Mutations in a minibinder against the bacterial dehydratase FabZ

The target was FabZ, the 3-hydroxyacyl-[acyl-carrier-protein] dehydratase of bacterial fatty acid synthesis. The site was a surface formed by helices, a strand and neighbouring loops, and the binder was a helical miniprotein of 71 residues. All structures and binding changes described here were computed by a model, not measured.

Target sequence: MDIREILKVLPHRYPFLLVDRVLEADERRFKALKNVTFNEPHFQGHFPGHPVMPGVLILEAMAQAAVGALVRQPGFPQGGLAFLAGVEGARFRRPVYPGDTLILEGELLAFRRGVGKVAVRALVEGEERASATLTFVLQGAS

Starting binder sequence: DAELWRFLVFDVGERALSEEDEEDGDEAATALVRLVQHFMRNGPGFTREELERALESPRRFAALAERVAAQ

The two are predicted to dock like this:
Amino acid sequence: MDIREILKVLPHRYPFLLVDRVLEADERRFKALKNVTFNEPHFQGHFPGHPVMPGVLILEAMAQAAVGALVRQPGFPQGGLAFLAGVEGARFRRPVYPGDTLILEGELLAFRRGVGKVAVRALVEGEERASATLTFVLQGAS
Amino acid sequence: DAELWRFLVFDVGERALSEEDEEDGDEAATALVRLVQHFMRNGPGFTREELERALESPRRFAALAERVAAQ
């Protein structure tokens, strides 16, 4: 799934859409990627010689990838939205820098009655840089 | 609002995500991501002064995020 297809699935737009490609996805697991580049808005004018991707934006990237998987579920409401209700156990192991390719992986833990829970992690070159469990509340046409 | 965005994402964000207490940390991370998501979709929804006051306690921070999300 390339960016043109992602734009049809996710509501996020420039400069806030962080997912560049979906590599693999099924009803329980997803793998997506984000190329982290120095041209991103949050690096402009911020701390010459010290460009690090903010942890909250790593969480947001994982959340966007997770929504992409949730919209594939048979019970996801048509025209619906996913709202973040909780973040549990967020861990940041090592920094993510411009030049990294961030692999966003996740597994659907639970999906029932408009609630989705997803275990997510972000990796660079196979090394986990962040992980969390995200809970979404789905709203929209039943 | 580039300055407020950077304050939220870099200063406030690093502080919230560094919370050592597990329960307070989960609450802070949830509130932070909700504020960031709102900002991305709709603009800030809060002032710098409101954000600074919210940092006085985890409960105030969560309350700000909940109010902003309800807008």

At the start, binder helix 1 presented W5, R6, V9, F10 and L17 to the target, chiefly around H42 to L59. Helix 2 ran from the target strand at G86 to E88 towards F16 and E60. Each step mutated the best design so far, called the baseline.

In comparison to the baseline, the binder carrying R6→D showed a predicted loss of affinity. The arginine had rested against target H46, whereas the aspartate variant could not be placed with confidence. A short, negatively charged side chain was probably a poor substitute for arginine's reach and positive charge.

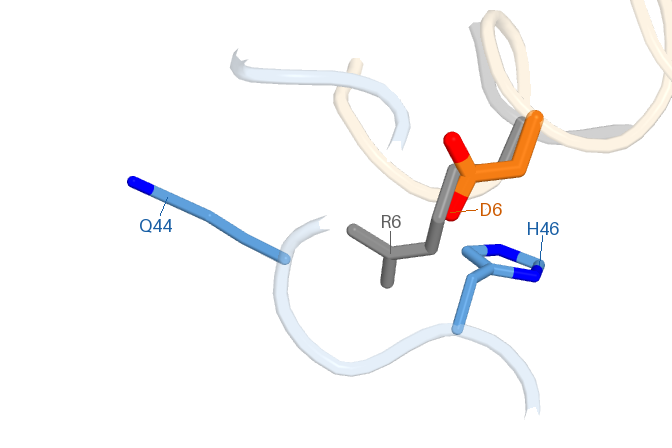
R6→D on the earlier pose near target Q44 and H46, with the old side chain gray, the new one orange and target residues blue. Throughout, dashed lines are the polar contacts of just the one model drawn; the discussion ignores those that don't recur across predictions.

The next step, F10→P + V33→G, resulted in a large loss of computed binding. Binder F10 had sat among target H42, H46, F47 and P54, and V33 had covered target L59 and L84. No reliable binding mode emerged. Both mutations removed hydrophobic surface and introduced residues that tend to destabilise helices, so the loss could not be assigned to either alone.

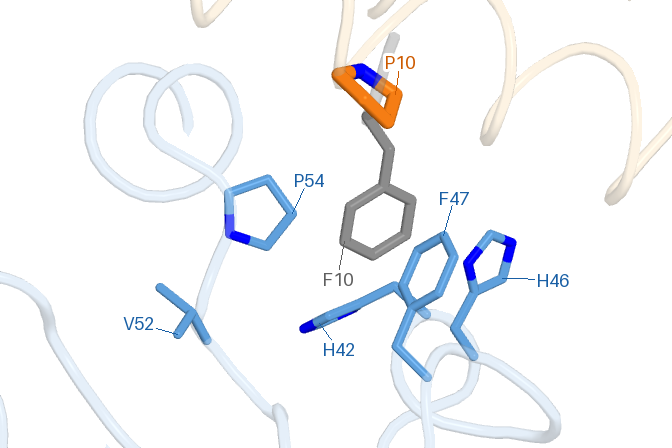
F10→P overlaid on the earlier pose, with target H42, H46, F47 and P54.

Binding was evaluated for F10→Q, which was predicted to hurt it. The model was unsure where this variant sat. Glutamine is flexible and polar, and presumably could not replace the flat ring that had lain against the target's histidines, F47 and P54.

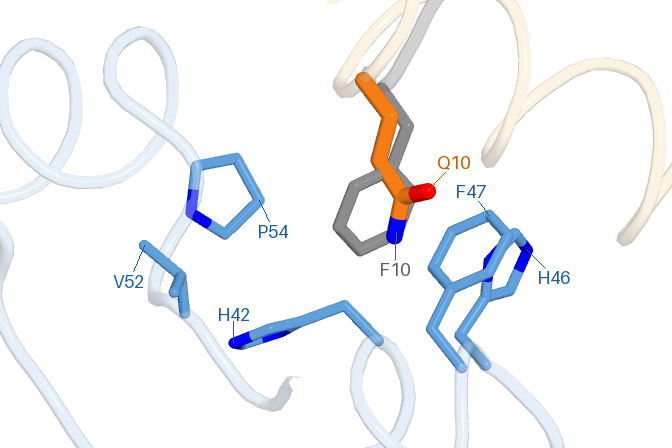
F10→Q superimposed on the earlier pose among target H42, H46, F47 and P54.

When L17→V was applied, modelled binding went down. From helix 1, the leucine had reached target G55, V56, L59 and F92, but valine touched only F92. Both side chains are hydrophobic, which suggested that length mattered for spanning this patch.

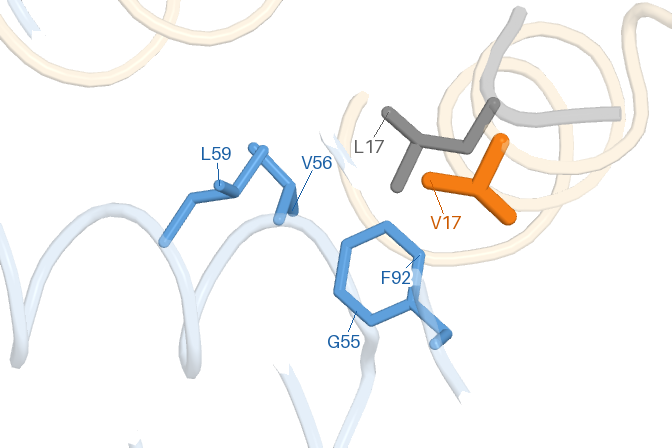
L17→V beside target G55, V56, L59 and F92.

By the model's reckoning, the V9→W variant was a far weaker binder than the baseline. Valine had fitted against target P54, V56 and L57, and tryptophan left the placement of the binder uncertain. The indole was probably too large for that space.

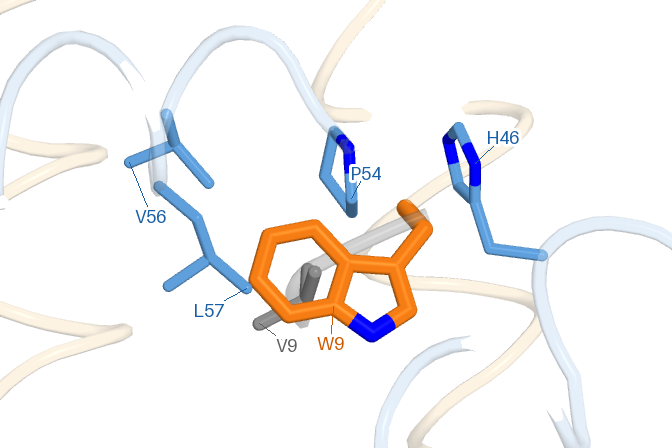
V9→W with target H46, P54, V56 and L57.

Relative to the baseline, V9→R + E22→D showed a large drop in predicted affinity. Again there was no dependable pose. Binder E22, in helix 2, had only grazed target R91, so a long, charged arginine at the hydrophobic position 9 was the likelier cause, although this step did not separate the mutations.

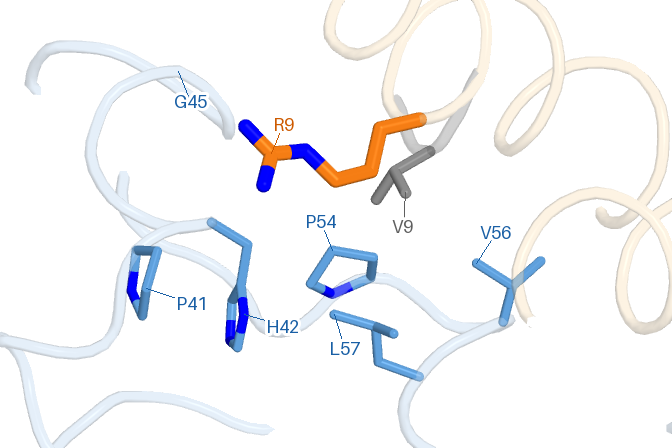
V9→R with target H42, P54, V56 and L57.

When the binder took on F10→Y, the result was an improvement in predicted binding. The ring still lay against target H42, H46 and P54, and the tyrosine added hydrogen bonds to the backbone of H42 and V52. Its hydroxyl apparently satisfied polar groups that phenylalanine could not, while preserving the aromatic fit. This variant became the baseline.

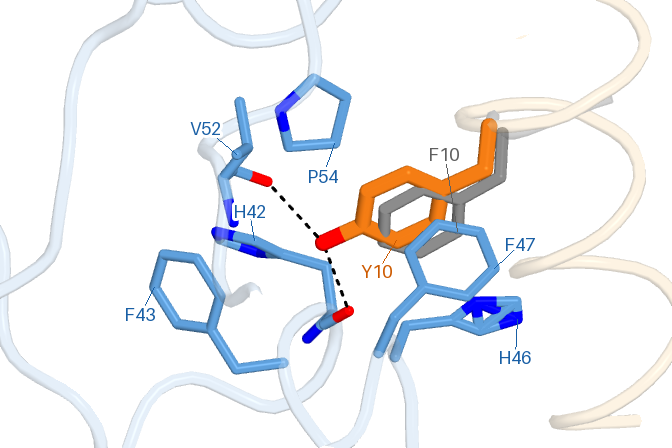
F10→Y among target H42, H46, F47, V52 and P54.

Evaluation of D26→Y indicated that it hurt computed binding badly. The aspartate, in helix 2, had contacted target V87 and E88 and hydrogen-bonded to the backbone of G89. The tyrosine variant had no well-defined placement. A small carboxylate can accept a hydrogen bond from a nearby backbone, an arrangement that a bulky ring probably could not reproduce.

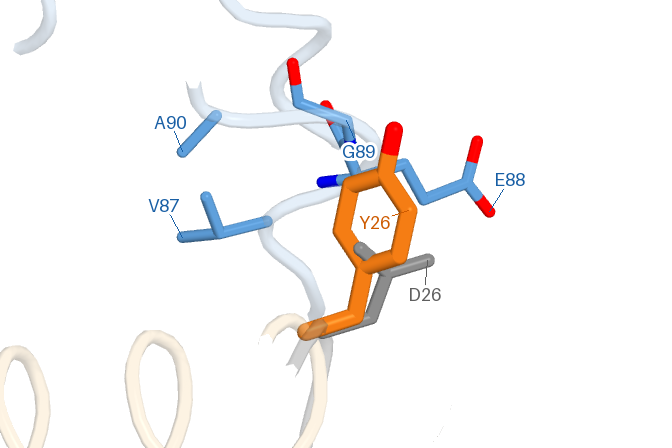
D26→Y laid onto the earlier pose beside target V87, E88, G89 and A90.

With R34→I applied, expected binding fell steeply. The variant could not be positioned reliably, even though this helix 2 arginine had only brushed target L84. So slight a contact did not explain the size of the loss.

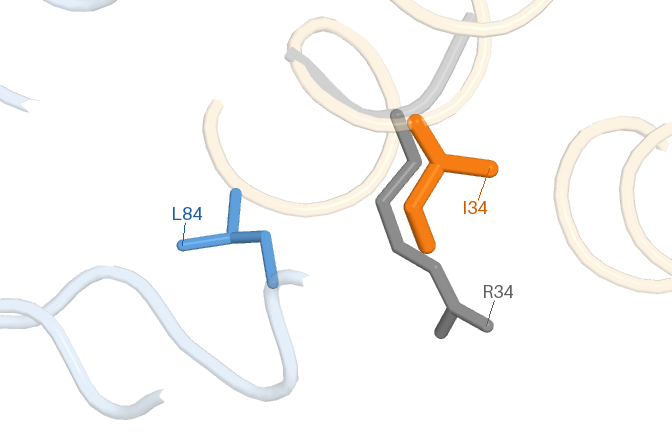
R34→I overlaid on the earlier pose near target L84.

The model rated V12→T + A54→G a stronger binder than the baseline. Neither position 12 in helix 1 nor position 54 in helix 3 held a lasting contact with the target, before or after. Elsewhere, binder R6 gained a hydrogen bond to target Q44, perhaps through a small shift in how helix 1 sat. Neither mutation was tested alone, and both were carried forward.

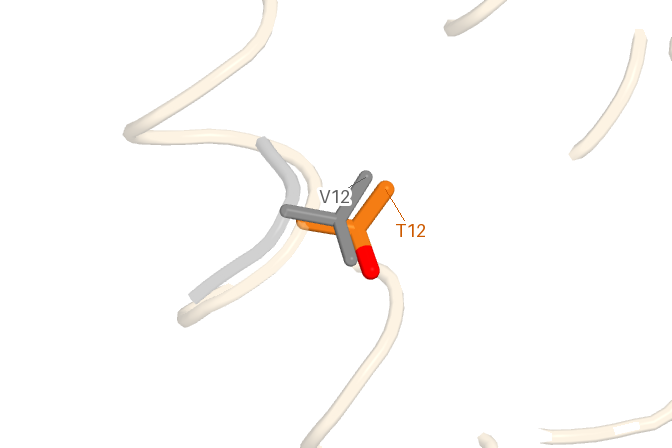
V12→T, with no target residue close enough to be drawn.

Compared with the new baseline, the binder carrying A29→Y showed a large predicted loss of affinity. The alanine in helix 2 had touched only target V87, while tyrosine also reached L59, A90 and F92. However, binder R6 lost its packing against target H42 and Q44, along with a hydrogen bond to Q44. The larger residue may have nudged the binder out of position, gaining local contact at the expense of the wider fit.

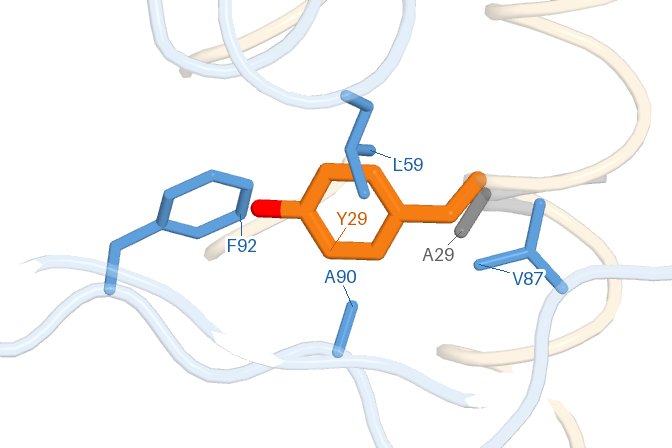
A29→Y with target L59, V87, A90 and F92.

Introducing R6→Q + D26→A resulted in a severe loss of modelled binding. Binder R6 had lain against target H42, Q44 and H46, bonding to both the backbone and side chain of Q44, while D26 had touched target E88 and bonded to the backbone of G89. No trustworthy pose remained. Polar anchors on both helices were replaced at once, so their separate shares were unknown.

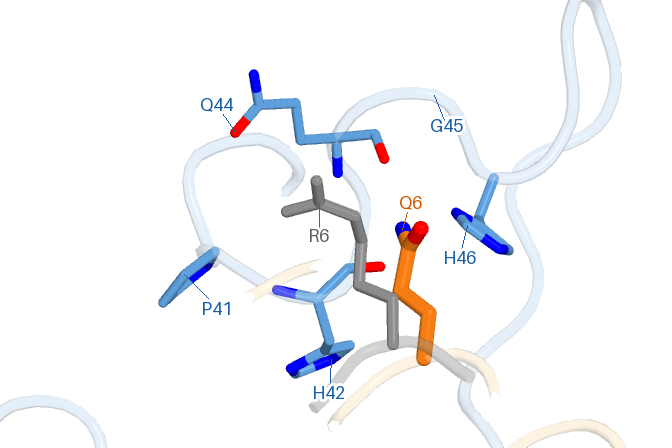
R6→Q superimposed on the earlier pose near target H42, Q44 and H46.

Binding was computed for E49→A, which neither helped nor hurt it appreciably. This helix 3 position made no persistent contact with the target as either residue, consistent with its charge mattering little. The baseline kept E49.

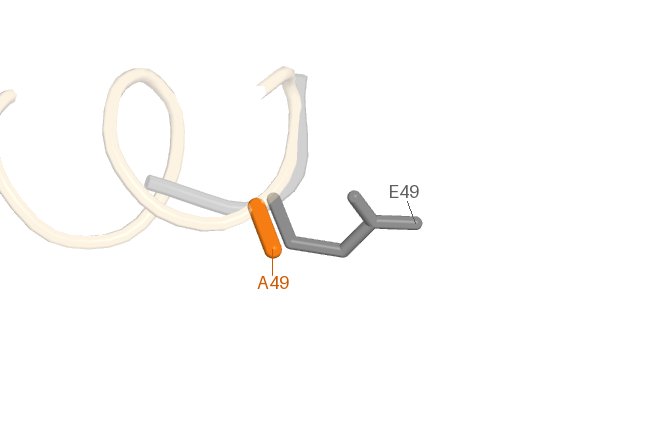
E49→A, with no target residue near enough to appear.

Once A29→V was applied, predicted binding went down sharply. Valine contacted target V87 just as alanine had, and binder Q37 picked up a contact with target L84, but R6 lost the same interactions with target H42 and Q44 as in the A29→Y variant. Since a modest enlargement and a big one fared alike, position 29 seemed to have room only for a very small side chain.

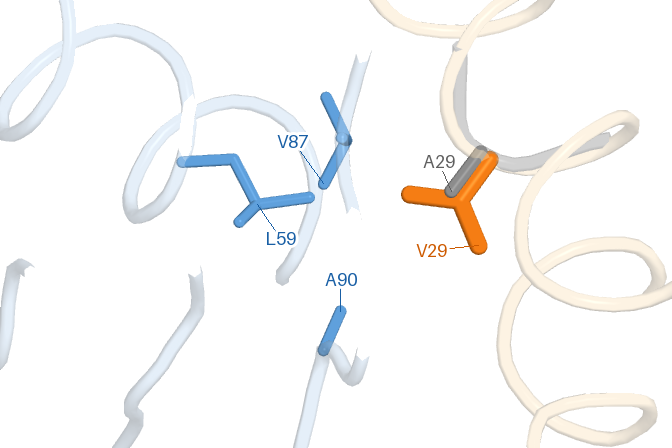
A29→V beside target L59, V87 and A90.

In the model's estimate, the Y10→I variant was a weaker binder than the baseline. Isoleucine kept only the contact with target H46, giving up the backbone hydrogen bonds and the packing against H42, F47 and P54. Binder R6 also stopped packing against target H42 and Q44. Hydrophobicity alone appeared unable to stand in for the ring and hydroxyl.

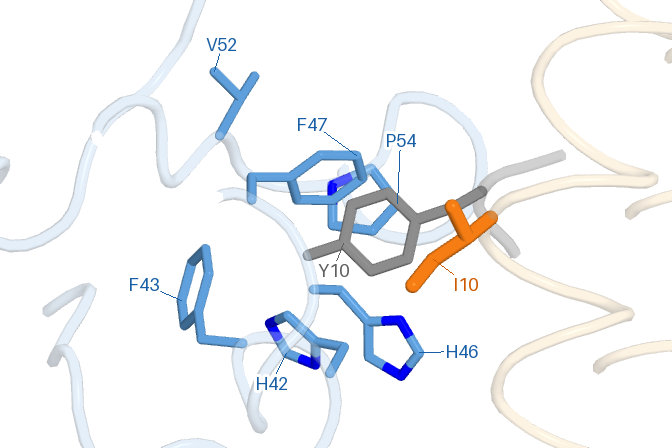
Y10→I among target H42, H46, F47, V52 and P54.

Against the baseline, the binder carrying E19→I showed a gain in predicted affinity. Position 19 lay in a binder loop, and neither glutamate nor isoleucine engaged the target consistently, so the contacts offered no explanation. The mutation joined the baseline.

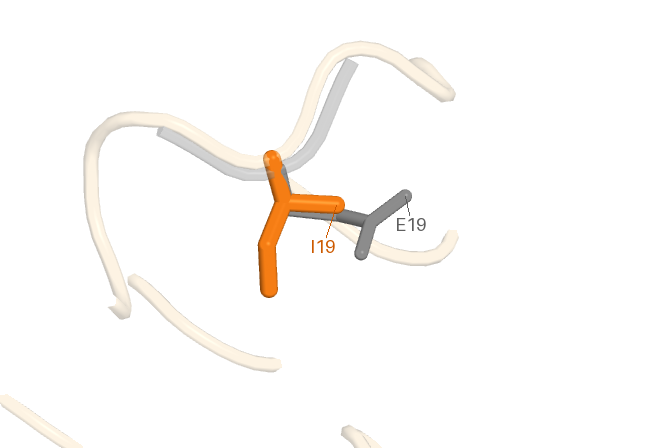
E19→I, with no target residue within drawing distance.

Giving the binder Y10→N led to a loss of computed binding. Asparagine still bonded to the backbone of target H42 and touched H46, but no longer reached F47, V52 or P54. Binder R6 also lost its packing with target H42 and H46 and its bond to the Q44 backbone. Retaining some of tyrosine's polar character did not seem to make up for the missing ring.

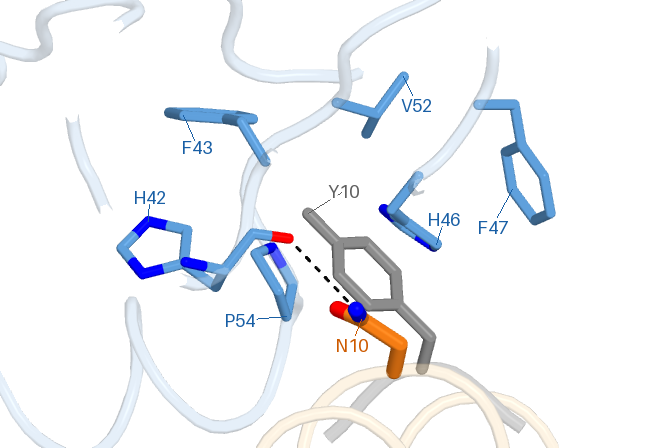
Y10→N with target H42, H46, F47, V52 and P54.

Binding was evaluated for Y10→V + M40→Y, which hurt it in the model. Valine retained contact only with target H46 and F47, and binder R6 lost its hydrogen bonds to target Q44 and its contact with H42. In helix 2, M40 had lain against target F16 and E60; tyrosine kept F16 and traded E60 for a hydrogen bond to the backbone of target R13. Binder T30 also gained packing against target V87. The loss resembled others that removed the ring at position 10, but the effect of M40→Y alone remained unknown.

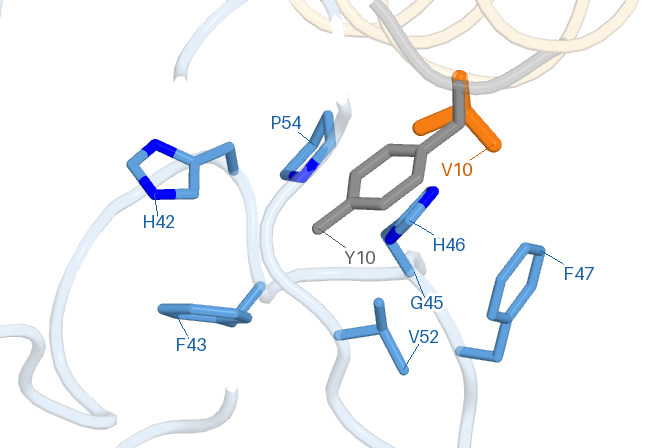
Y10→V near target H42, H46, F47, V52 and P54.

When Q37→R was applied, binding was predicted to go down. The glutamine in helix 2 had rested on target E60 and hydrogen-bonded to it. Arginine formed a salt bridge with E60 and also touched target L84, so the contacts alone did not account for the loss. One possibility was that stripping water from a larger, charged group cost more than the salt bridge returned.

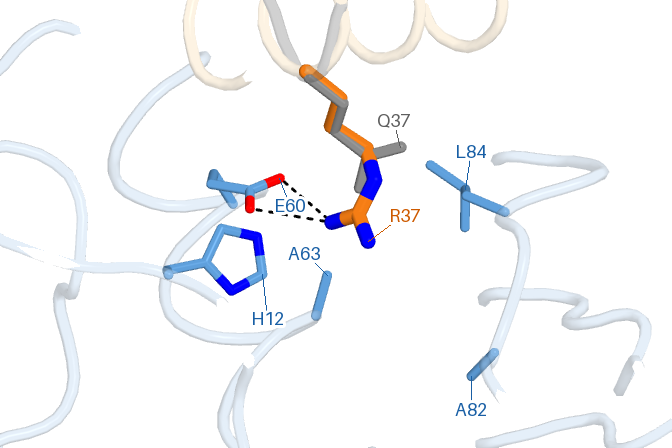
Q37→R with target H12, E60, A63 and L84.

The best design overall carried F10→Y + V12→T + E19→I + A54→G. It was predicted to bind far better than the starting design, and its interface was modelled with confidence.

Final binder sequence: DAELWRFLVYDTGERALSIEDEEDGDEAATALVRLVQHFMRNGPGFTREELERGLESPRRFAALAERVAAQ

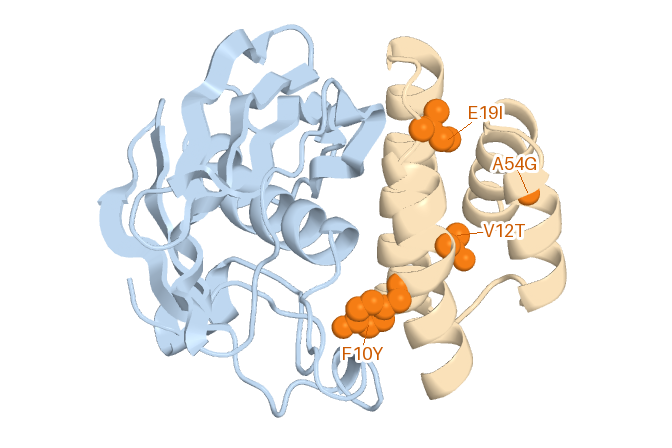
The whole final complex, with the target pale blue, the binder pale orange and the side chains that differ from the start as orange spheres.

On binder helix 1, the predictions favoured tyrosine at position 10, with its ring against target H42, H46, F47 and P54 and hydrogen bonds to the backbone of H42 and V52. They also favoured arginine at 6 to reach target Q44 and H46, a compact hydrophobic residue such as valine at 9, and the length of leucine at 17. On helix 2 they preferred aspartate at 26 for the target's G89 backbone, alanine at 29 against target V87, and neutral glutamine at 37 for target E60. Binder W5, L32, V33, V36 and M40 supplied further hydrophobic packing and T30 bonded to the backbone of target V87, though none of these was mutated alone. Away from the main contacts, the predictions favoured I19, the pair T12 and G54, and keeping R34, for reasons that remained unclear.

The changes to avoid, according to the model, were removing the ring at binder position 10, enlarging 9 or 29, shortening 17, and replacing the polar residues at 6, 26 and 37. Extra local contacts, even a salt bridge, did not by themselves bring better predicted binding. The one favoured mutation directly at the interface kept an existing shape and added a polar group where the target's backbone could pair with it.